Nanobody substitutions against a ThiamineS protein

The target was the ThiamineS protein from Desulfurococcaceae: MIYIKVGLLKITVVFLGRASEFSQKSIITVELPENATLYDLLKKLGETVNPRIFTKFLEGQFVFVTYVNDTPTISLTTPLRDGDRVSLITPEMGG

The starting binder was this nanobody (VHH), numbered sequentially along the chain: QVQLQESGGGLVQPGGSLRLSCAASGRISSILRMSWFRQAPGKEREFVATAFVELDLTFYADSVQGRFTVSRDNAKNTVYLQMNSLKPEDTAVYYCAIQAAESVVHKYRYWGQGTQVTVSS

Structure prediction before any mutation:
């Protein structure tokens, strides 16, 4: 029997500000297939952590900033790498 | 400065169809997504559909899935909403919204004034 290995990325996700309301833990680890992008991570967070993460992203009703390894990143096609750290931040500035 | 011009709203019978358009004009950065929202009297504004430009993907609210189709014309910076099999519950003001790549914040920065869609027998 031949088993075809599928590579996995291990991504550290950090929830900061009001984004921490989506998860019981402020730091979690998420697994994604190889070649996964920032979009794939957001979708996976909706599937495995809290559906509101992906719903709020789709609706754009909460303001989000995403960082990949401390670089602010807006492009959803940004590829992720094994061991990457992605911060999801909902600012609470001034109301 | 970006301006959004919506058109195509009107009065239609249940089961009918309408096609909404939203054209973006002015100085426009790269567009990340173009989306439709709606607001019925006495209700909060709700998401209807989005078209992601870079990803070439579309998403719909459950209430319109299979009946509405969002599409875009990148050359004209225009998003469309084809609304089929319309129901009285679809009655609302429909708003166009755009997220452009002018900042690192995931936010709809530009909103249209809305176009009324009324579905009644």
């Amino acid at each position: 029997m031949i088993y075809i290995k599928v590579g996995l990325l291990k991504i550290t996700v950090v929830f900061l500000g009001r984004a921490s309301e989506f998860s019981q833990k402020s730091i979690i680890t998420v697994e994604l297939p190889e070649n996964a992008t920032l979009y794939d991570l957001l979708k996976k967070l909706g599937e495995t952590v809290n559906p509101r993460i992906f719903t709020k992203f789709l609706e754009g009703q909460f303001v989000f900033v995403t960082y990949v390894n401390d670089t602010p990143t807006i492009s959803l096609t940004t590829p992720l790498r094994d061991g990457d750290r992605v911060s999801l931040i909902t600012p609470e500035m001034g109301g | 400065q970006v301006q959004l011009q919506e058109s195509g709203g009107g009065l239609v019978q249940p089961g009918g169809s309408l096609r909404l358009s939203c054209a973006a004009s002015g100085r426009i950065s790269s567009i990340l997504r173009m989306s439709w929202f709606r607001q019925a009297p006495g209700k909060e504004r709700e998401f209807v559909a989005t078209a992601f430009v870079e990803l070439d993907l579309t998403f719909y609210a459950d209430s319109v899935q299979g009946r509405f189709t969002v599409s875009r014309d990148n050359a004209k910076n225009t998003v469309y909403l084809q609304m089929n099999s319309l129901k009285p519950e679809d009655t609302a003001v429909y708003y166009c919204a755009i997220q452009a790549a002018e900042s690192v914040v995931h936010k709809y920065r530009y909103w249209g004034q809305g176009t009324q869609v009324t579905v009644s027998s």

All structures and effects on binding came from computational prediction, and none was measured.

Round 1. E54→T changed a CDR2 glutamate that hydrogen-bonded to target S75 and lay against T77. In the prediction, association with the target seemed to deteriorate. Threonine only grazed T77 and lost the hydrogen bond, probably because it was too short. The starting design remained the running best.

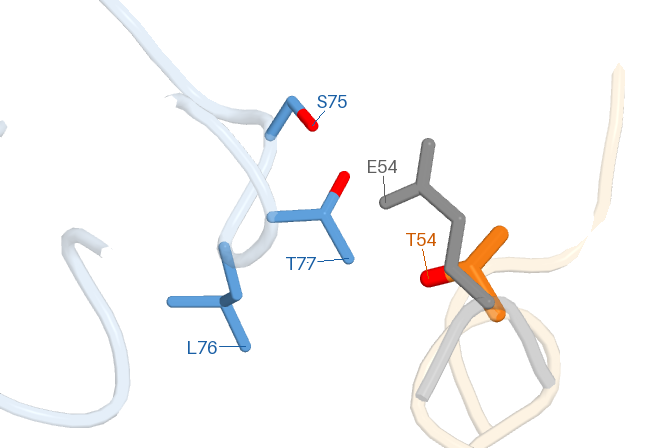
E54→T near target S75, L76 and T77, with the old side chain in gray, the new one in orange and target residues in blue. Only one of the repeated predictions is pictured each time, with dashes for its possible hydrogen bonds; a bond that most other predictions lack is treated as absent in the text.

Round 2. F59→Y added a hydroxyl to a CDR2 ring that rested against target Y39 and L58. It yielded a binder predicted to be tighter and became the running best. Tyrosine kept the L58 contact but not the one with Y39, so the contacts did not explain the gain.

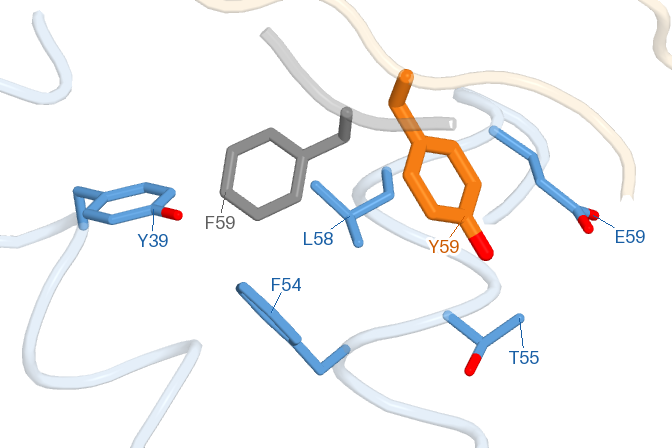
F59→Y among target Y39, F54 and L58.

Round 3. L57→W enlarged a CDR2 side chain that touched target Y39. Its predicted binding was judged worse than that of the running best, and it was dropped. Tryptophan reached both Y39 and L58, but binder Y108 lost a hydrogen bond to the backbone of target E59. The bulky ring may have disturbed the fit elsewhere.

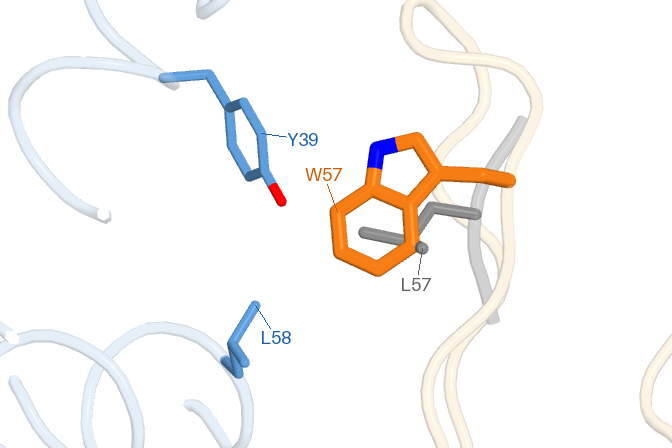
L57→W beside target Y39 and L58.

Round 4. H106→S + K107→L altered CDR3. H106 had paired backbone to backbone with target F64, contacted F64 and I74, and hydrogen-bonded to T66, while K107 lay against V63. Binding-wise, the variant was predicted to be impaired, and it was discarded. Leucine retained the V63 contact, but serine merely brushed V63 and kept none of the histidine's interactions, making it the likelier cause.

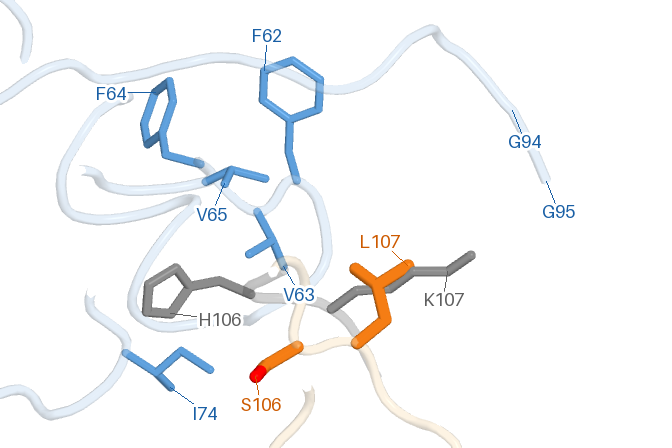
H106→S + K107→L near target V63, F64, V65 and I74.

Round 5. V104→W + H106→N + K107→I changed the same CDR3 pair along with a valine that touched target V65 and P72. The computed effect on binding was a reduction, so the running best stood. Tryptophan contacted only P72, and isoleucine stayed on V63. Asparagine preserved the backbone pairing with F64 but lost the other histidine contacts, suggesting that the pairing alone was not enough.

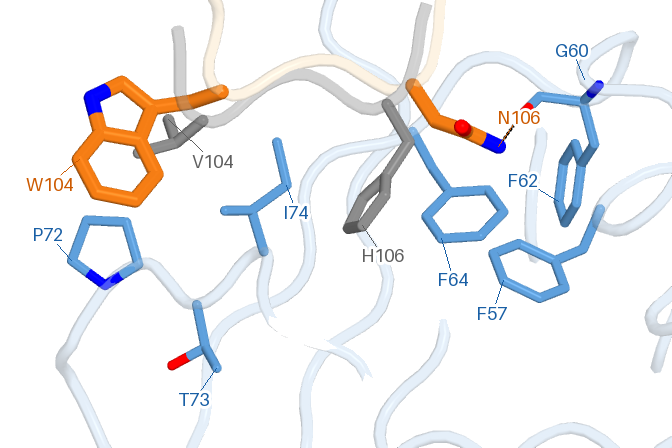
V104→W and H106→N near target F64, P72, T73 and I74.

Round 6. L55→E + L57→Y + Y108→S spanned two loops. In CDR2, L55 had touched target Y39 and L76, and L57 had touched Y39. In CDR3, Y108 had lain against target E59 and G60, hydrogen-bonding to the E59 backbone. Predicted association deteriorated sharply, and the set was dropped. The binder could not be placed reliably, leaving no contacts to interpret and no single substitution to blame.

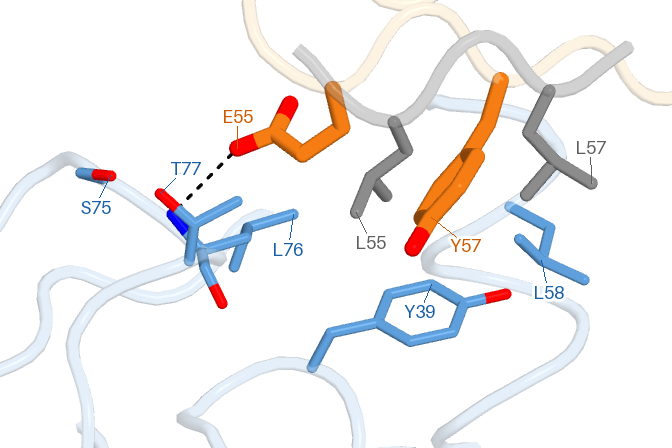
L55→E and L57→Y with target Y39, L58, L76 and T77.

Round 7. R33→N + V104→A + Y108→H shortened the CDR1 arginine that hydrogen-bonded to the backbone of target F57 and L58, and changed the CDR3 residues at target V65/P72 and E59/G60. This yielded a binder predicted to be far looser, which was not kept. Its position on the target was uncertain. Shrinking side chains at several contact sites may have removed too much support.

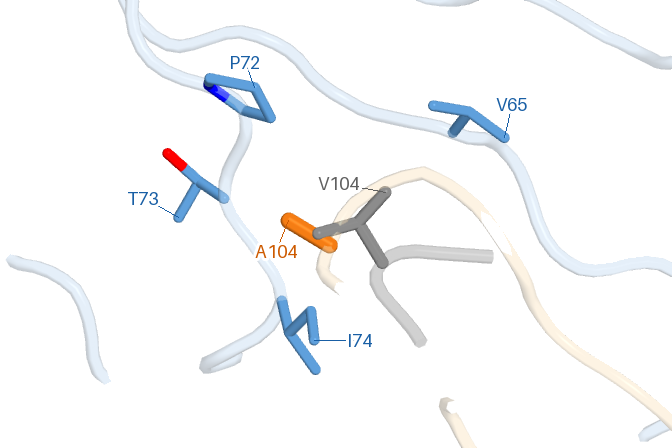
V104→A near target V65, P72, T73 and I74.

Round 8. Q99→L + Y108→R replaced a CDR3 glutamine that grazed target I74 and the tyrosine at target E59 and G60. Computed binding was judged much worse, and the running best stayed. The binder shifted, bringing L99 against target V63 and leaving R108 without a stable partner. Binder R33, T50 and V104 gained contacts, but H106 lost its hold on target F64 and R33 its bond to L58. The tyrosine may have helped fix the orientation, although Q99→L could also have moved it.

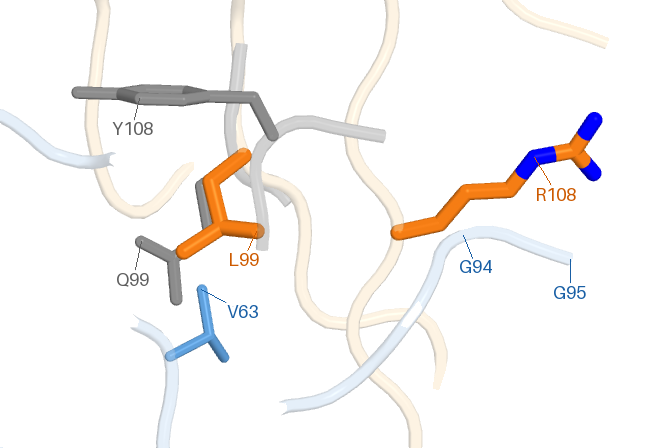
Q99→L + Y108→R near target V63, G94 and G95, with the old binder laid onto the new pose.

Round 9. R33→Y exchanged the arginine bonded to the backbone of target F57 and L58 for an aromatic residue. Predicted binding was severely impaired, and arginine was retained. Tyrosine contacted target F57 and L76 but made neither hydrogen bond. Binder F37, F47 and F52 gained contacts, while F52 left target F57 and Y108 lost its bond to E59. Ring packing apparently could not replace a long hydrogen-bond donor reaching the carbonyls near the end of a target helix.

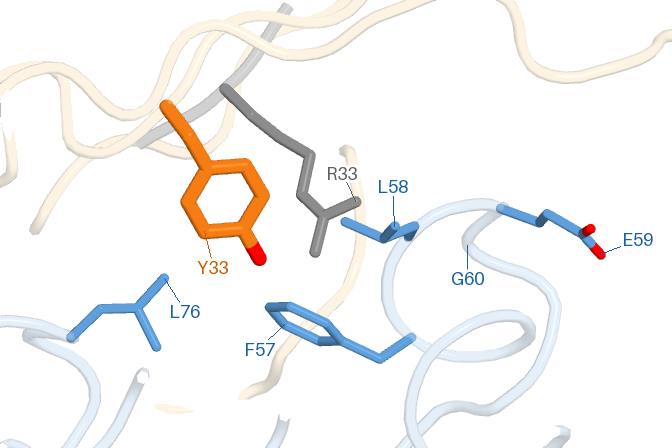
R33→Y near target F57, L58 and L76.

Round 10. E54→N + Y108→Q put amides in place of the glutamate bonded to target S75 and the tyrosine against E59 and G60. The predicted effect on binding was a large reduction, and neither was adopted. No dependable binding arrangement emerged. The result fitted the earlier losses involving these positions but could not separate their effects.

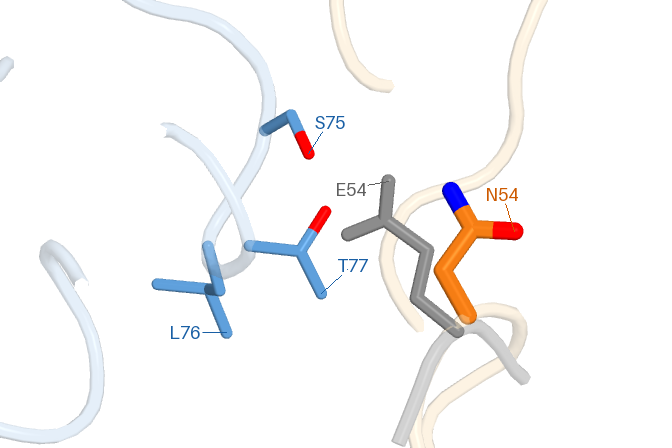
E54→N beside target S75, L76 and T77.

Round 11. H106→Y + K107→V replaced the histidine engaging target F64, T66 and I74 and the lysine against V63. Modelled association seemed to weaken, so the running best was unchanged. Tyrosine contacted target I74 and hydrogen-bonded to its backbone, and binder A101 also met I74. However, the F64 and T66 interactions disappeared and valine found no lasting contact. The loop had seemingly traded its grip on the target strand for less useful contacts.

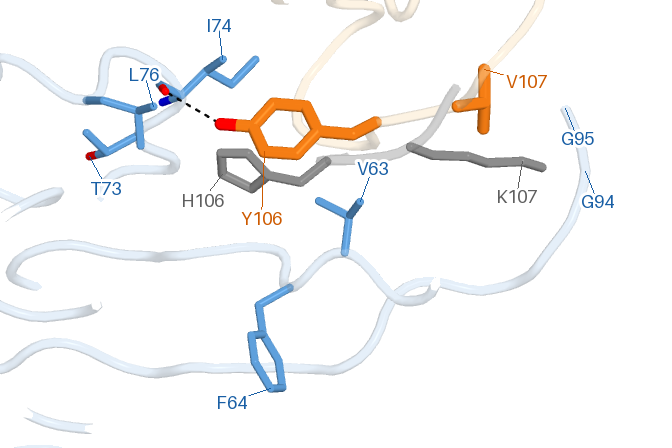
H106→Y + K107→V near target V63, F64 and I74.

Round 12. L55→V + L57→E changed the CDR2 leucines that both touched target Y39, with L55 also reaching L76. The pair yielded a tighter predicted binder and became the running best. Both new residues contacted Y39, though the L76 contact was lost. Binder R33, F37 and F47 gained contacts with target F57, E59 and L58, respectively, while R33 and Y108 lost their bonds to the L58 and E59 backbones. A better seating against the target's F57–E59 stretch may have helped, but neither substitution was tested alone.

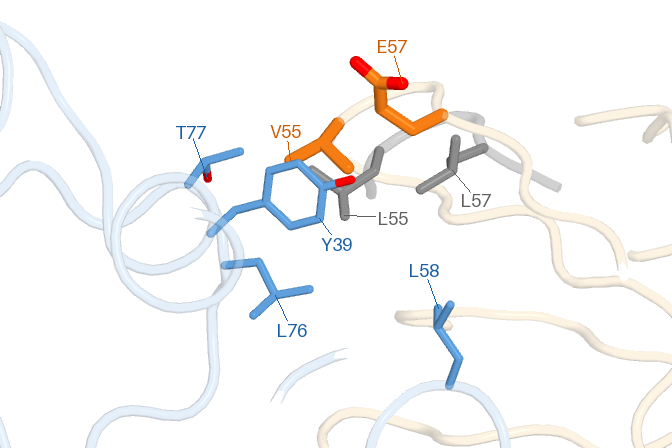
L55→V + L57→E near target Y39, L58 and L76.

Round 13. E54→L + V104→S + H106→N altered the glutamate at target S75 and T77, the valine at V65 and P72, and the histidine at F64, T66 and I74, which by then also touched F57. Predicted binding was judged far worse, and the variant was set aside. The model found no trustworthy placement, perhaps because CDR2 and CDR3 lost support together.

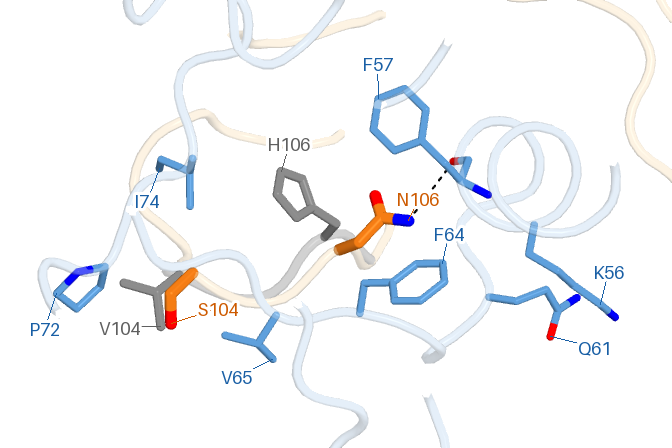
V104→S and H106→N near target F57, F64, V65, P72 and I74.

Round 14. L32→I + V55→E + V104→W changed a residue in each CDR, previously touching target I74, Y39 and V65/P72, respectively. Binding-wise, the variant was predicted to be improved, and it became the running best. Isoleucine met target L76, glutamate stayed against Y39, and tryptophan covered P72 and T73. The broad indole may have suited that loop, but the credit could not be divided. W104 and E55 had appeared in the losing sets of rounds 5 and 6, so those losses had not ruled them out.

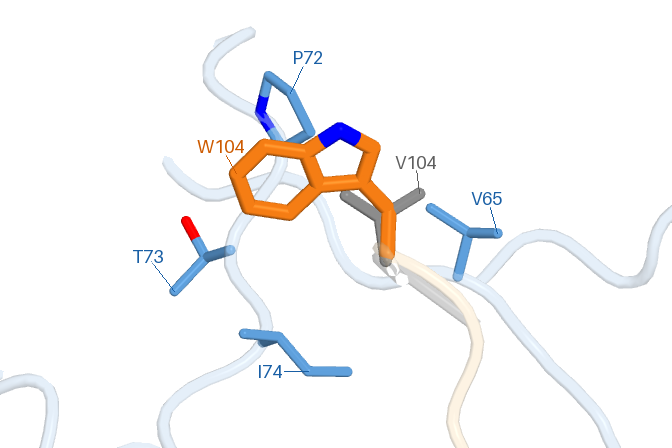
V104→W near target V65, P72, T73 and I74.

Round 15. E55→I + W104→P + H106→R replaced the residues against target Y39, P72/T73 and F57/F64/T66/I74. The computed effect on binding was a steep reduction, and the set was rejected. Isoleucine kept Y39, while proline kept only P72. Arginine hydrogen-bonded to target T66 and the backbones of F64, T73 and I74, but lost the backbone-to-backbone pairing and the packing against F57 and F64. Its new hydrogen bonds apparently did not offset the lost ring contacts or any strain from proline.

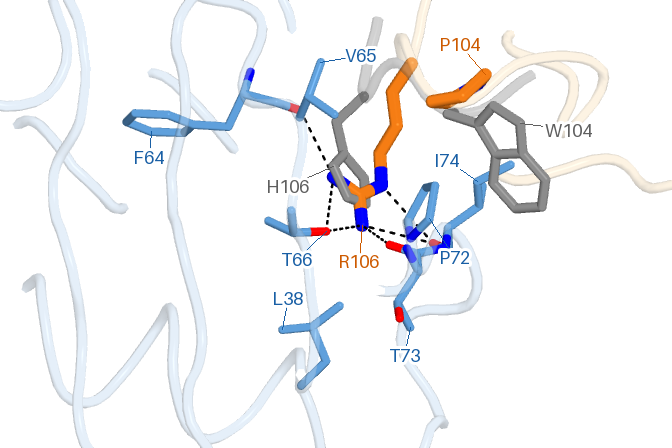
W104→P and H106→R near target F64, T66, P72, T73 and I74.

Round 16. S103→T added a methyl group to a CDR3 serine that only skimmed target I74. Predicted association seemed to hold, and the running best was kept. Threonine was equally peripheral, which probably explained the lack of effect, although binder I32 gained a contact with target I74.

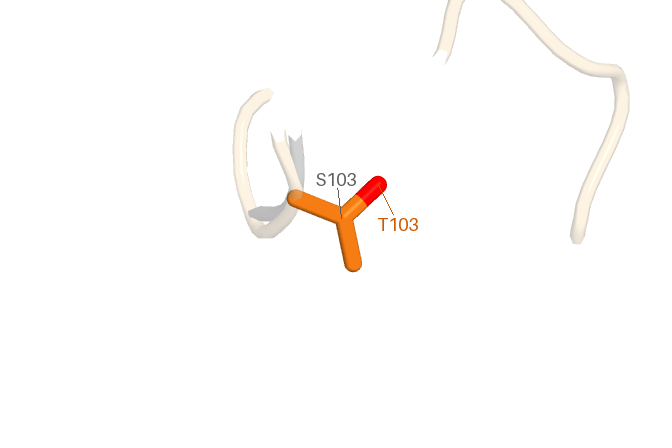
S103→T, with no target residue close enough to be drawn.

Round 17. R33→Q + F52→L + E57→K changed the arginine bonded to the target F57 backbone, the CDR2 ring amid target Y39, F57, L58 and L76, and a glutamate that by then hydrogen-bonded to Y39 and formed a salt bridge with K43. This yielded a much looser predicted binder, which was dropped. Its placement was too uncertain to interpret. A shorter donor, a lost ring and a positive charge near target K43 were all plausible causes.

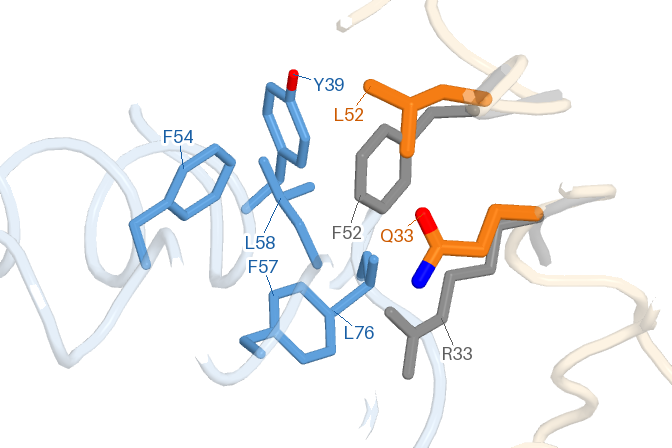
R33→Q and F52→L near target Y39, F57, L58 and L76, with the variant laid onto the earlier design's pose.

Round 18. Y59→K + A101→V + K107→F replaced a tyrosine that by then hydrogen-bonded to target Y39 and touched F54 and L58, a CDR3 alanine grazing I74, and the lysine against V63. Computed binding was judged far worse, leaving the running best in place. Valine contacted I74 and phenylalanine kept V63. K59 still touched F54 and L58, but lost the Y39 bond and sat close to target K43, whose salt bridge with binder E57 disappeared. Repulsion between the lysines was a likely contributor.

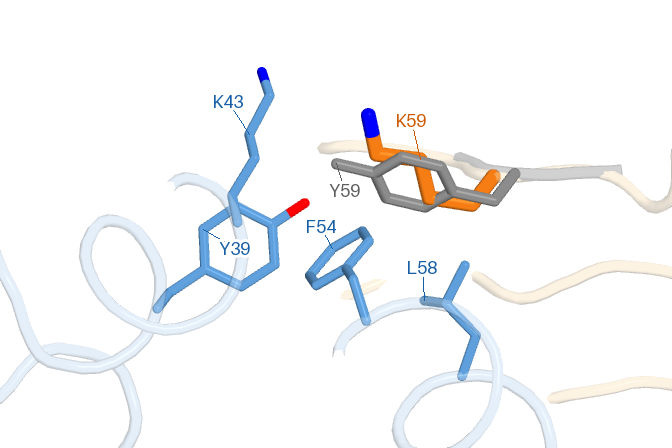
Y59→K among target Y39, K43, F54 and L58.

The best design overall came from round 14 and differed from the start by L32→I + L55→E + L57→E + F59→Y + V104→W. It had a confidently modelled interface and far better predicted binding than the starting nanobody.

Its sequence was: QVQLQESGGGLVQPGGSLRLSCAASGRISSIIRMSWFRQAPGKEREFVATAFVEEDETYYADSVQGRFTVSRDNAKNTVYLQMNSLKPEDTAVYYCAIQAAESWVHKYRYWGQGTQVTVSS

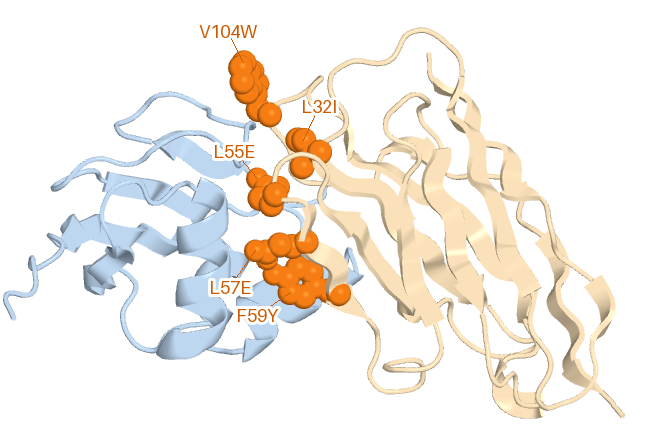
The final complex, with the target in pale blue, the binder in pale orange and side chains that differ from the start as orange spheres.

The predictions favored a binder that gripped both the target's helices and its neighboring strand and loop. At the helices, they favored arginine at binder position 33 for the target F57 backbone, and tyrosine over phenylalanine at 59. Binder F52 filled the hydrophobic patch of target Y39, F57, L58 and L76, with framework F37 and F47 alongside at target L58 and E59. Near target Y39 and K43, glutamates fitted at binder positions 55 and 57, the latter pairing with K43. Glutamate was also preferred to threonine at 54, beside target T77.

In CDR3, the predictions favored keeping H106, which combined ring packing, a hydrogen bond to target T66 and backbone pairing with F64, and Y108, which lay against target G60 and bonded to the nearby backbone. Every variant that replaced either fared worse, though always with other substitutions present. Binder V105 and K107 covered target V65 and V63, position 104 accommodated a large aromatic over target P72 and T73, and 103 tolerated serine or threonine. The changes to avoid, on these predictions, were tyrosine at binder position 33, tryptophan at 57, loss of H106 or Y108, and probably any positive charge facing target K43.